Student: How does a nanobody grip a site where greasy helix side chains sit beside acidic ones? The target is a bacterial response regulatory domain-containing protein.

Target: MLLSQKESLTILIIDDEHLILDIVSEMLNFLNHRAIVTSSAHDGIELFKQKRNEIDAIIVDLIMPDMNGKECYEELRKIDPHIPIVLSTGISDAGSKEGLKNLDVLGFLEKPYTLPQLESILNKIKTADS

Starting nanobody, numbered sequentially: QVQLVESGGGLVQAGGSLRLSCAASGSISNFLLMGWYRQAPGKQREVVATSWDGAPPKYADSVKGRFTISRDNDKNTVDLQMNNLKPEDTADYYCRAVDYSSGGRLSSYWGQGTQVTVSS

Modelled complex:
């Protein structure tokens, strides 16, 4: 009831792994949210510039070939200083989170993250809405 | 590698029941996701039911309360119990599993599909 009436969020996913894009899109769709997927940091940043008003939050992978996730975060913040951003990390990335805890992010999702973990972090957007 | 084989499809009258089974073989470990999907003629494939690691099962709204997904770890199967079937449930049903391979990379596997036809 509350979930179906309050929000259907549109989430931009920036991750170079196509399986991750597929799986996260499926999670979002099952949660009654919409996914916009991009497979590179540069494409994600450009799409965000073009579709900023349609996007409610961004999930950004920490490790990508063209640009690391911190650099991507900084570029996204130049476009919108307040949009909710979630950083997605791999298992081998656990140590790299030390330098990222001062960023203004909604949170971190360690891959493979579960449906409850994704739902929980996205619910923070809904409670901050008013 | 993992192979998935579906079974249990068939023709059933509206209001009836079917149980689909998906048997996984090969190097089987902890699946992040096992799920059932369906595709009706001329439509895109859609999610029916998923079993995500660490979460209760999730169902599409159109099947909630009628379908139940379950796993049997001893047999390496995931089943879909379909009750109170409707003509709109007619589709090819596909099993999917998502697994971590050695080295931490995800791998996704699909079965060949099993046909379900619900007559009115």

Tutor: It must cover the nonpolar surface without stranding charges. The structures and outcomes here are a model's predictions, not laboratory measurements.

Student: The start is our reference. Binder L32 rests on target P112, and Y59 grazes target F30. How is binding affected by L32R with Y59R?

Tutor: Negatively, the model predicts, with no reliable pose. Charge may suit these nonpolar neighbors poorly, but either edit could be responsible.

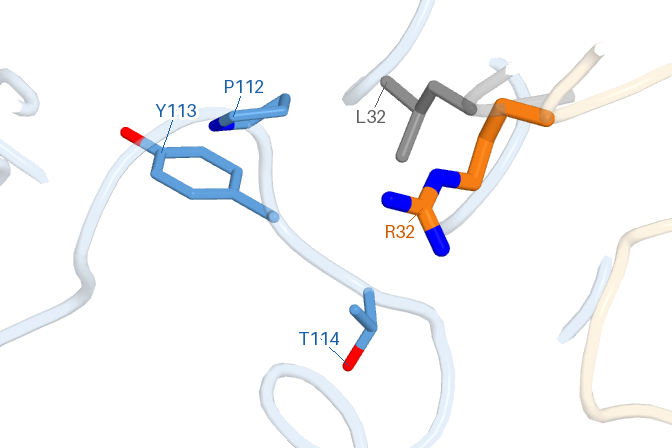
L32R near target P112, Y113 and T114, with the old side chain gray, the new orange and target residues blue. These views use one predicted model apiece and draw its polar contacts as dashes; the discussion ignores those that don't recur across predictions.

Student: Binder G54 brushes target P116, and R96 forms salt bridges with target D22 and E26. Is binding preserved, improved or reduced following G54N and R96P?

Tutor: Reduced in the prediction, and the placement is uncertain. Proline cannot pair with the acids and may strain the backbone, though G54N could contribute.

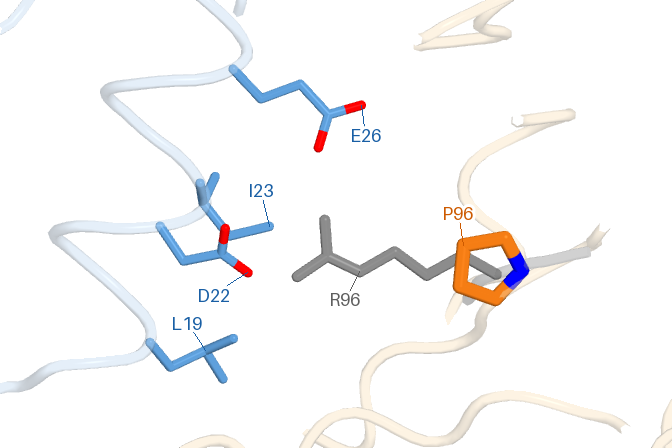
R96P laid onto the earlier pose, with target L19, D22, I23 and E26.

Student: Is a design with R96Y and S108M going to bind worse? Besides R96, it replaces a CDR3 serine lying against target L19.

Tutor: Yes, far worse by prediction, without a dependable pose. Tyrosine supplies no positive charge, and methionine may crowd L19.

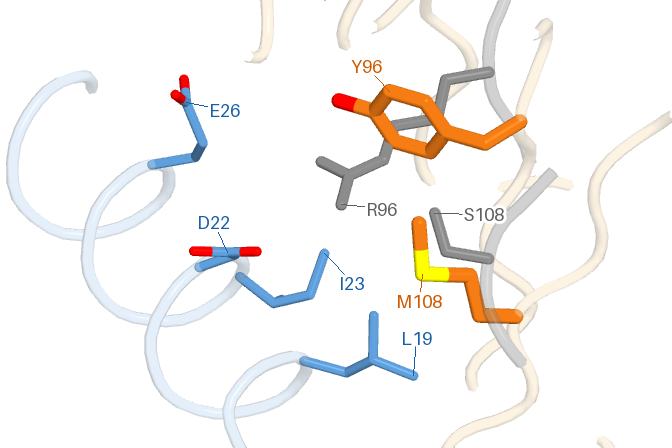
R96Y and S108M with target L19, D22, I23 and E26.

Student: In CDR2, W52 covers target I23, M27 and L115, while K58 lies against target F30 and L115. Do W52M and K58Y compromise recognition?

Tutor: Yes, predicted recognition suffers badly, and no convincing pose emerges. Methionine probably cannot replace tryptophan's broad face, although the edits aren't separated.

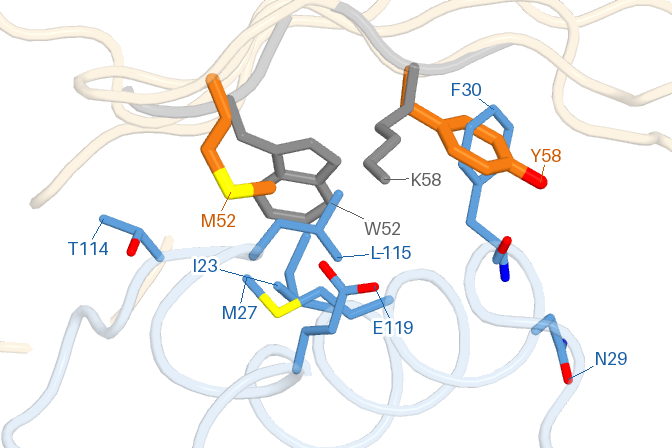
W52M and K58Y laid onto the earlier pose, with target residues including I23, M27, F30 and L115.

Student: What do Y59M and R96D do to binding? They replace the light touch on F30 and the partner of the two acids.

Tutor: Predicted binding falls sharply, with no trustworthy pose. Aspartate would face D22 and E26 with like charge. Every R96 replacement has lost, which suggests the salt bridges matter, though each had a companion edit.

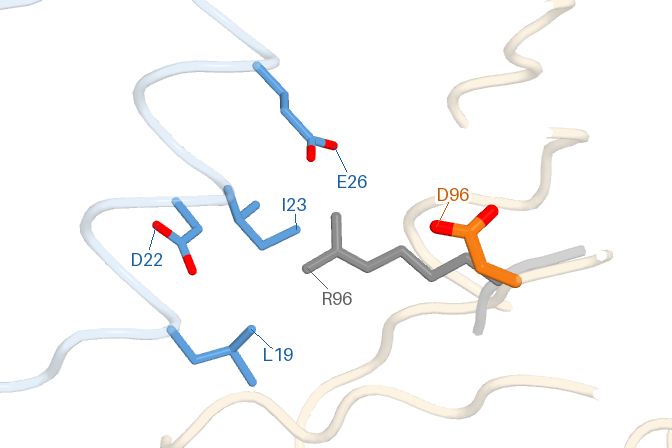
R96D with target L19, D22, I23 and E26.

Student: Binder L33 in CDR1 just reaches target I23 and E26. Do L33V and Y59F, beside F30, preserve, improve or reduce binding?

Tutor: They reduce predicted binding and leave the pose unresolved. Such faint contacts don't explain why.

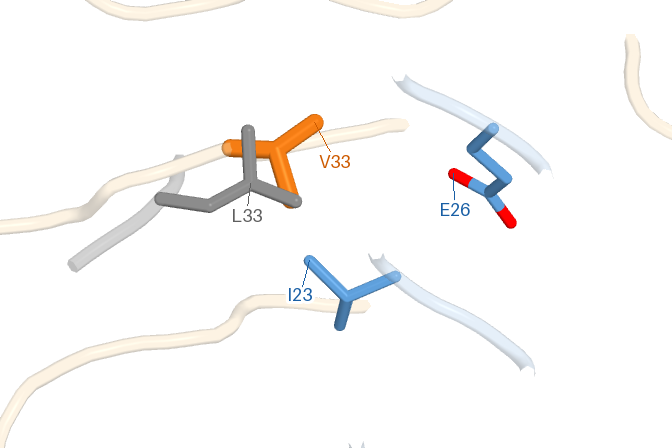
L33V with target I23 and E26.

Student: L32 sits on target P112, and V98 in CDR3 on target I23. Will L32Y with V98L bind worse?

Tutor: Yes, worse in the model, with no secure placement. Both side chains grow, so crowding is plausible at either position.

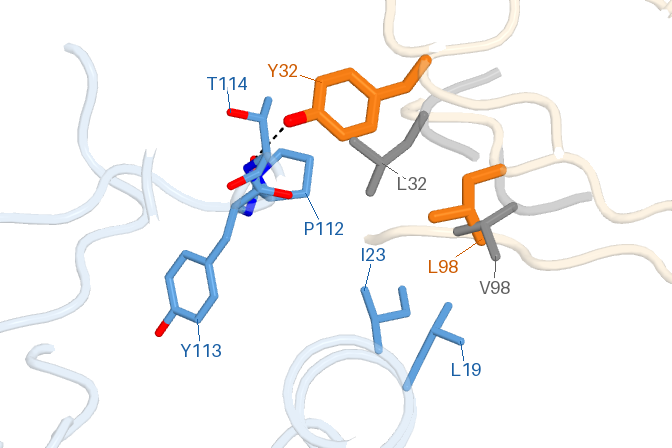
L32Y and V98L with target L19, I23, P112, Y113 and T114.

Student: D53 in CDR2 skims target T114. Does D53L compromise recognition?

Tutor: No, predicted recognition improves, and this becomes the reference. L53 lightly touches T114 and P116. Binder L32 moves from P112 to M27 and T114, while K58 loses target L115 and Y100 loses target I91. Removing a charge beside a largely nonpolar patch may let the loops settle differently.

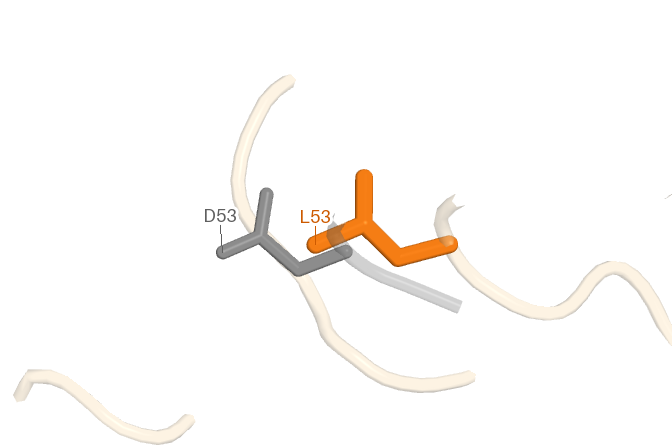
D53L, with no target residue close enough to be drawn.

Student: Y100 in CDR3 rests on target P112. How does Y100M affect binding?

Tutor: It doesn't, really, according to the prediction, so the reference keeps tyrosine. Methionine also lies against P112, suggesting that a long nonpolar chain can substitute for the ring.

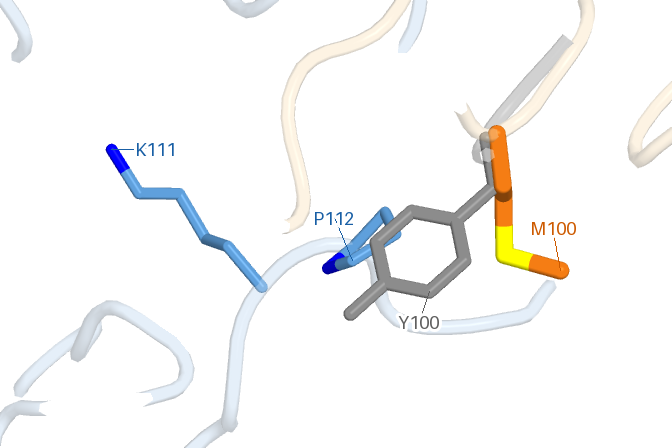
Y100M with target K111 and P112.

Student: With G54 grazing P116 and Y100 on P112, is binding preserved, improved or reduced by G54V and Y100F?

Tutor: Greatly reduced, the model says, with no reliable pose. Since methionine manages without tyrosine's hydroxyl, I suspect the CDR2 loop needs glycine's flexibility, but neither edit is isolated.

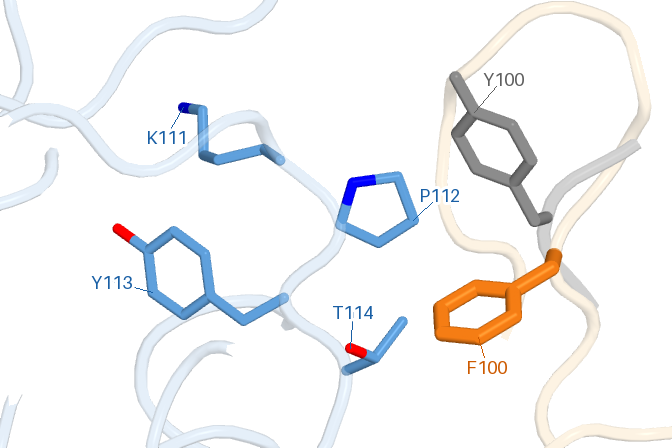
Y100F with target K111, P112, Y113 and T114.

Student: Binder F31 in CDR1 has no consistent target contact, and R105 in CDR3 brushes target E17. Is the F31I, R105K design going to bind worse?

Tutor: No, it is expected to bind better, and both edits join the reference. Neither new residue touches the target steadily, so contacts don't explain the gain.

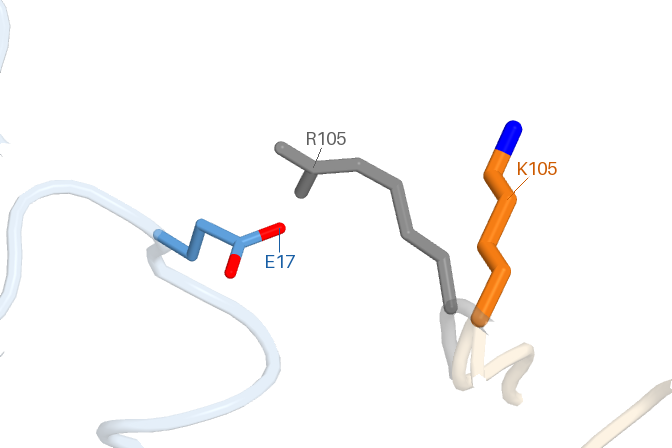
R105K with target E17.

Student: In CDR3, S101 makes no lasting contact and G103 skims target I91. Do S101D and G103S compromise recognition?

Tutor: No, modelled recognition improves, and both are carried forward. D101 stays off the target, and S103 still only skims I91. The pair might steady the loop, but the contacts reveal no cause.

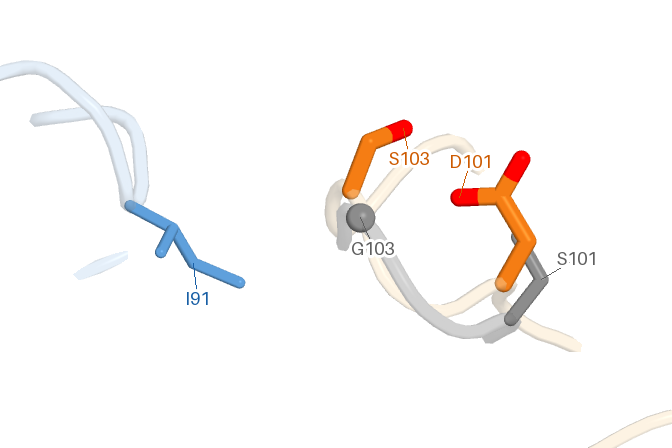
G103S and S101D with target I91.

Student: How is binding affected by Y100V and S108D, where the binder meets target P112 and L19?

Tutor: Very negatively, in the prediction. Both contacts persist, but D108 sits near the like charge of target D22, and binder L53 loses contact with T114. Repulsion and the smaller valine are both suspects.

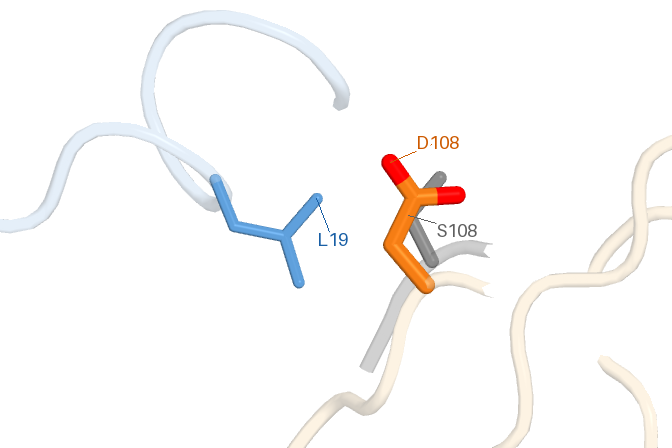
S108D with target L19.

Student: Does Y100T, on its own at the P112 contact, preserve, improve or reduce binding?

Tutor: It greatly reduces predicted binding. Threonine still reaches P112, but binder L32 loses M27 and L53 loses T114. A short side chain may shift how the whole nanobody sits.

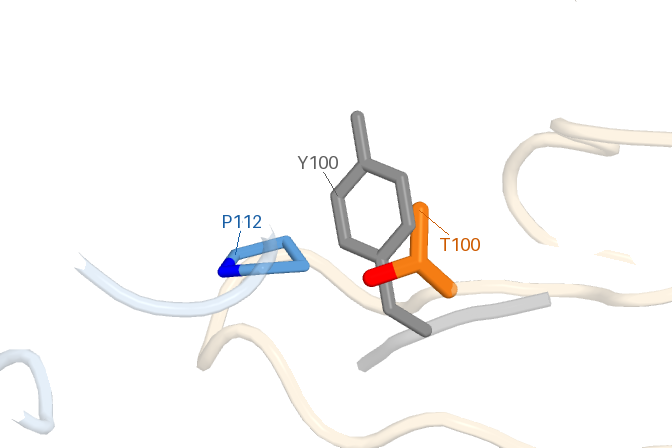
Y100T with target P112.

Student: And will Y100V alone, replacing that same ring on P112, bind worse?

Tutor: Yes, far worse by prediction. Valine touches P112, as binder L106 now does, but the L32–M27, L53–T114 and S108–L19 contacts disappear. So the earlier pair's loss needn't come from S108D. Valine and threonine are both short and branched near the backbone, whereas tyrosine and methionine have reach, which probably matters here.

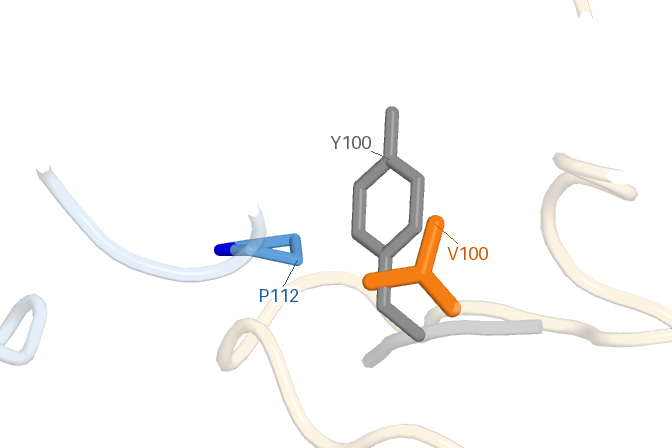
Y100V with target P112.

Student: Which design is best overall?

Tutor: The one carrying F31I, D53L, S101D, G103S and R105K. It is predicted to bind far better than the start, with moderate confidence in its interface.

Its sequence: QVQLVESGGGLVQAGGSLRLSCAASGSISNILLMGWYRQAPGKQREVVATSWLGAPPKYADSVKGRFTISRDNDKNTVDLQMNNLKPEDTADYYCRAVDYDSSGKLSSYWGQGTQVTVSS

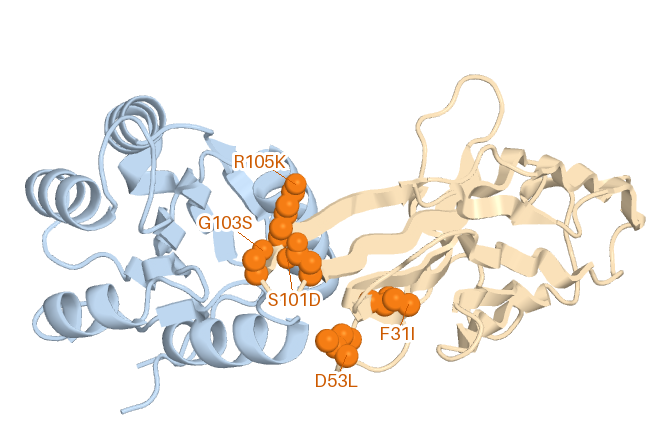
The final complex, with the target pale blue, the binder pale orange and side chains that differ from the start as orange spheres.

Student: So what does this target want from a binder?

Tutor: The predictions favor broad nonpolar cover with a well-placed positive charge. Binder W52 spans target I23, E26, M27, F30 and L115. Around it, L32 meets M27 and T114, A55 meets L115, V98 meets I23, and L106 covers L19, I20 and I23. Binder R96 pairs with target D22 and E26, Y37 hydrogen bonds to E26, and K58 lies against F30 and hydrogen bonds to its backbone.

They also favor leucine over aspartate at binder position 53, and a long side chain, tyrosine or methionine, at 100 against target P112. They disfavor short, branched residues there. With less certainty, because those edits came in pairs, they argue against replacing W52, G54 or R96, adding bulk at 32 or 98, or placing an acid near target D22.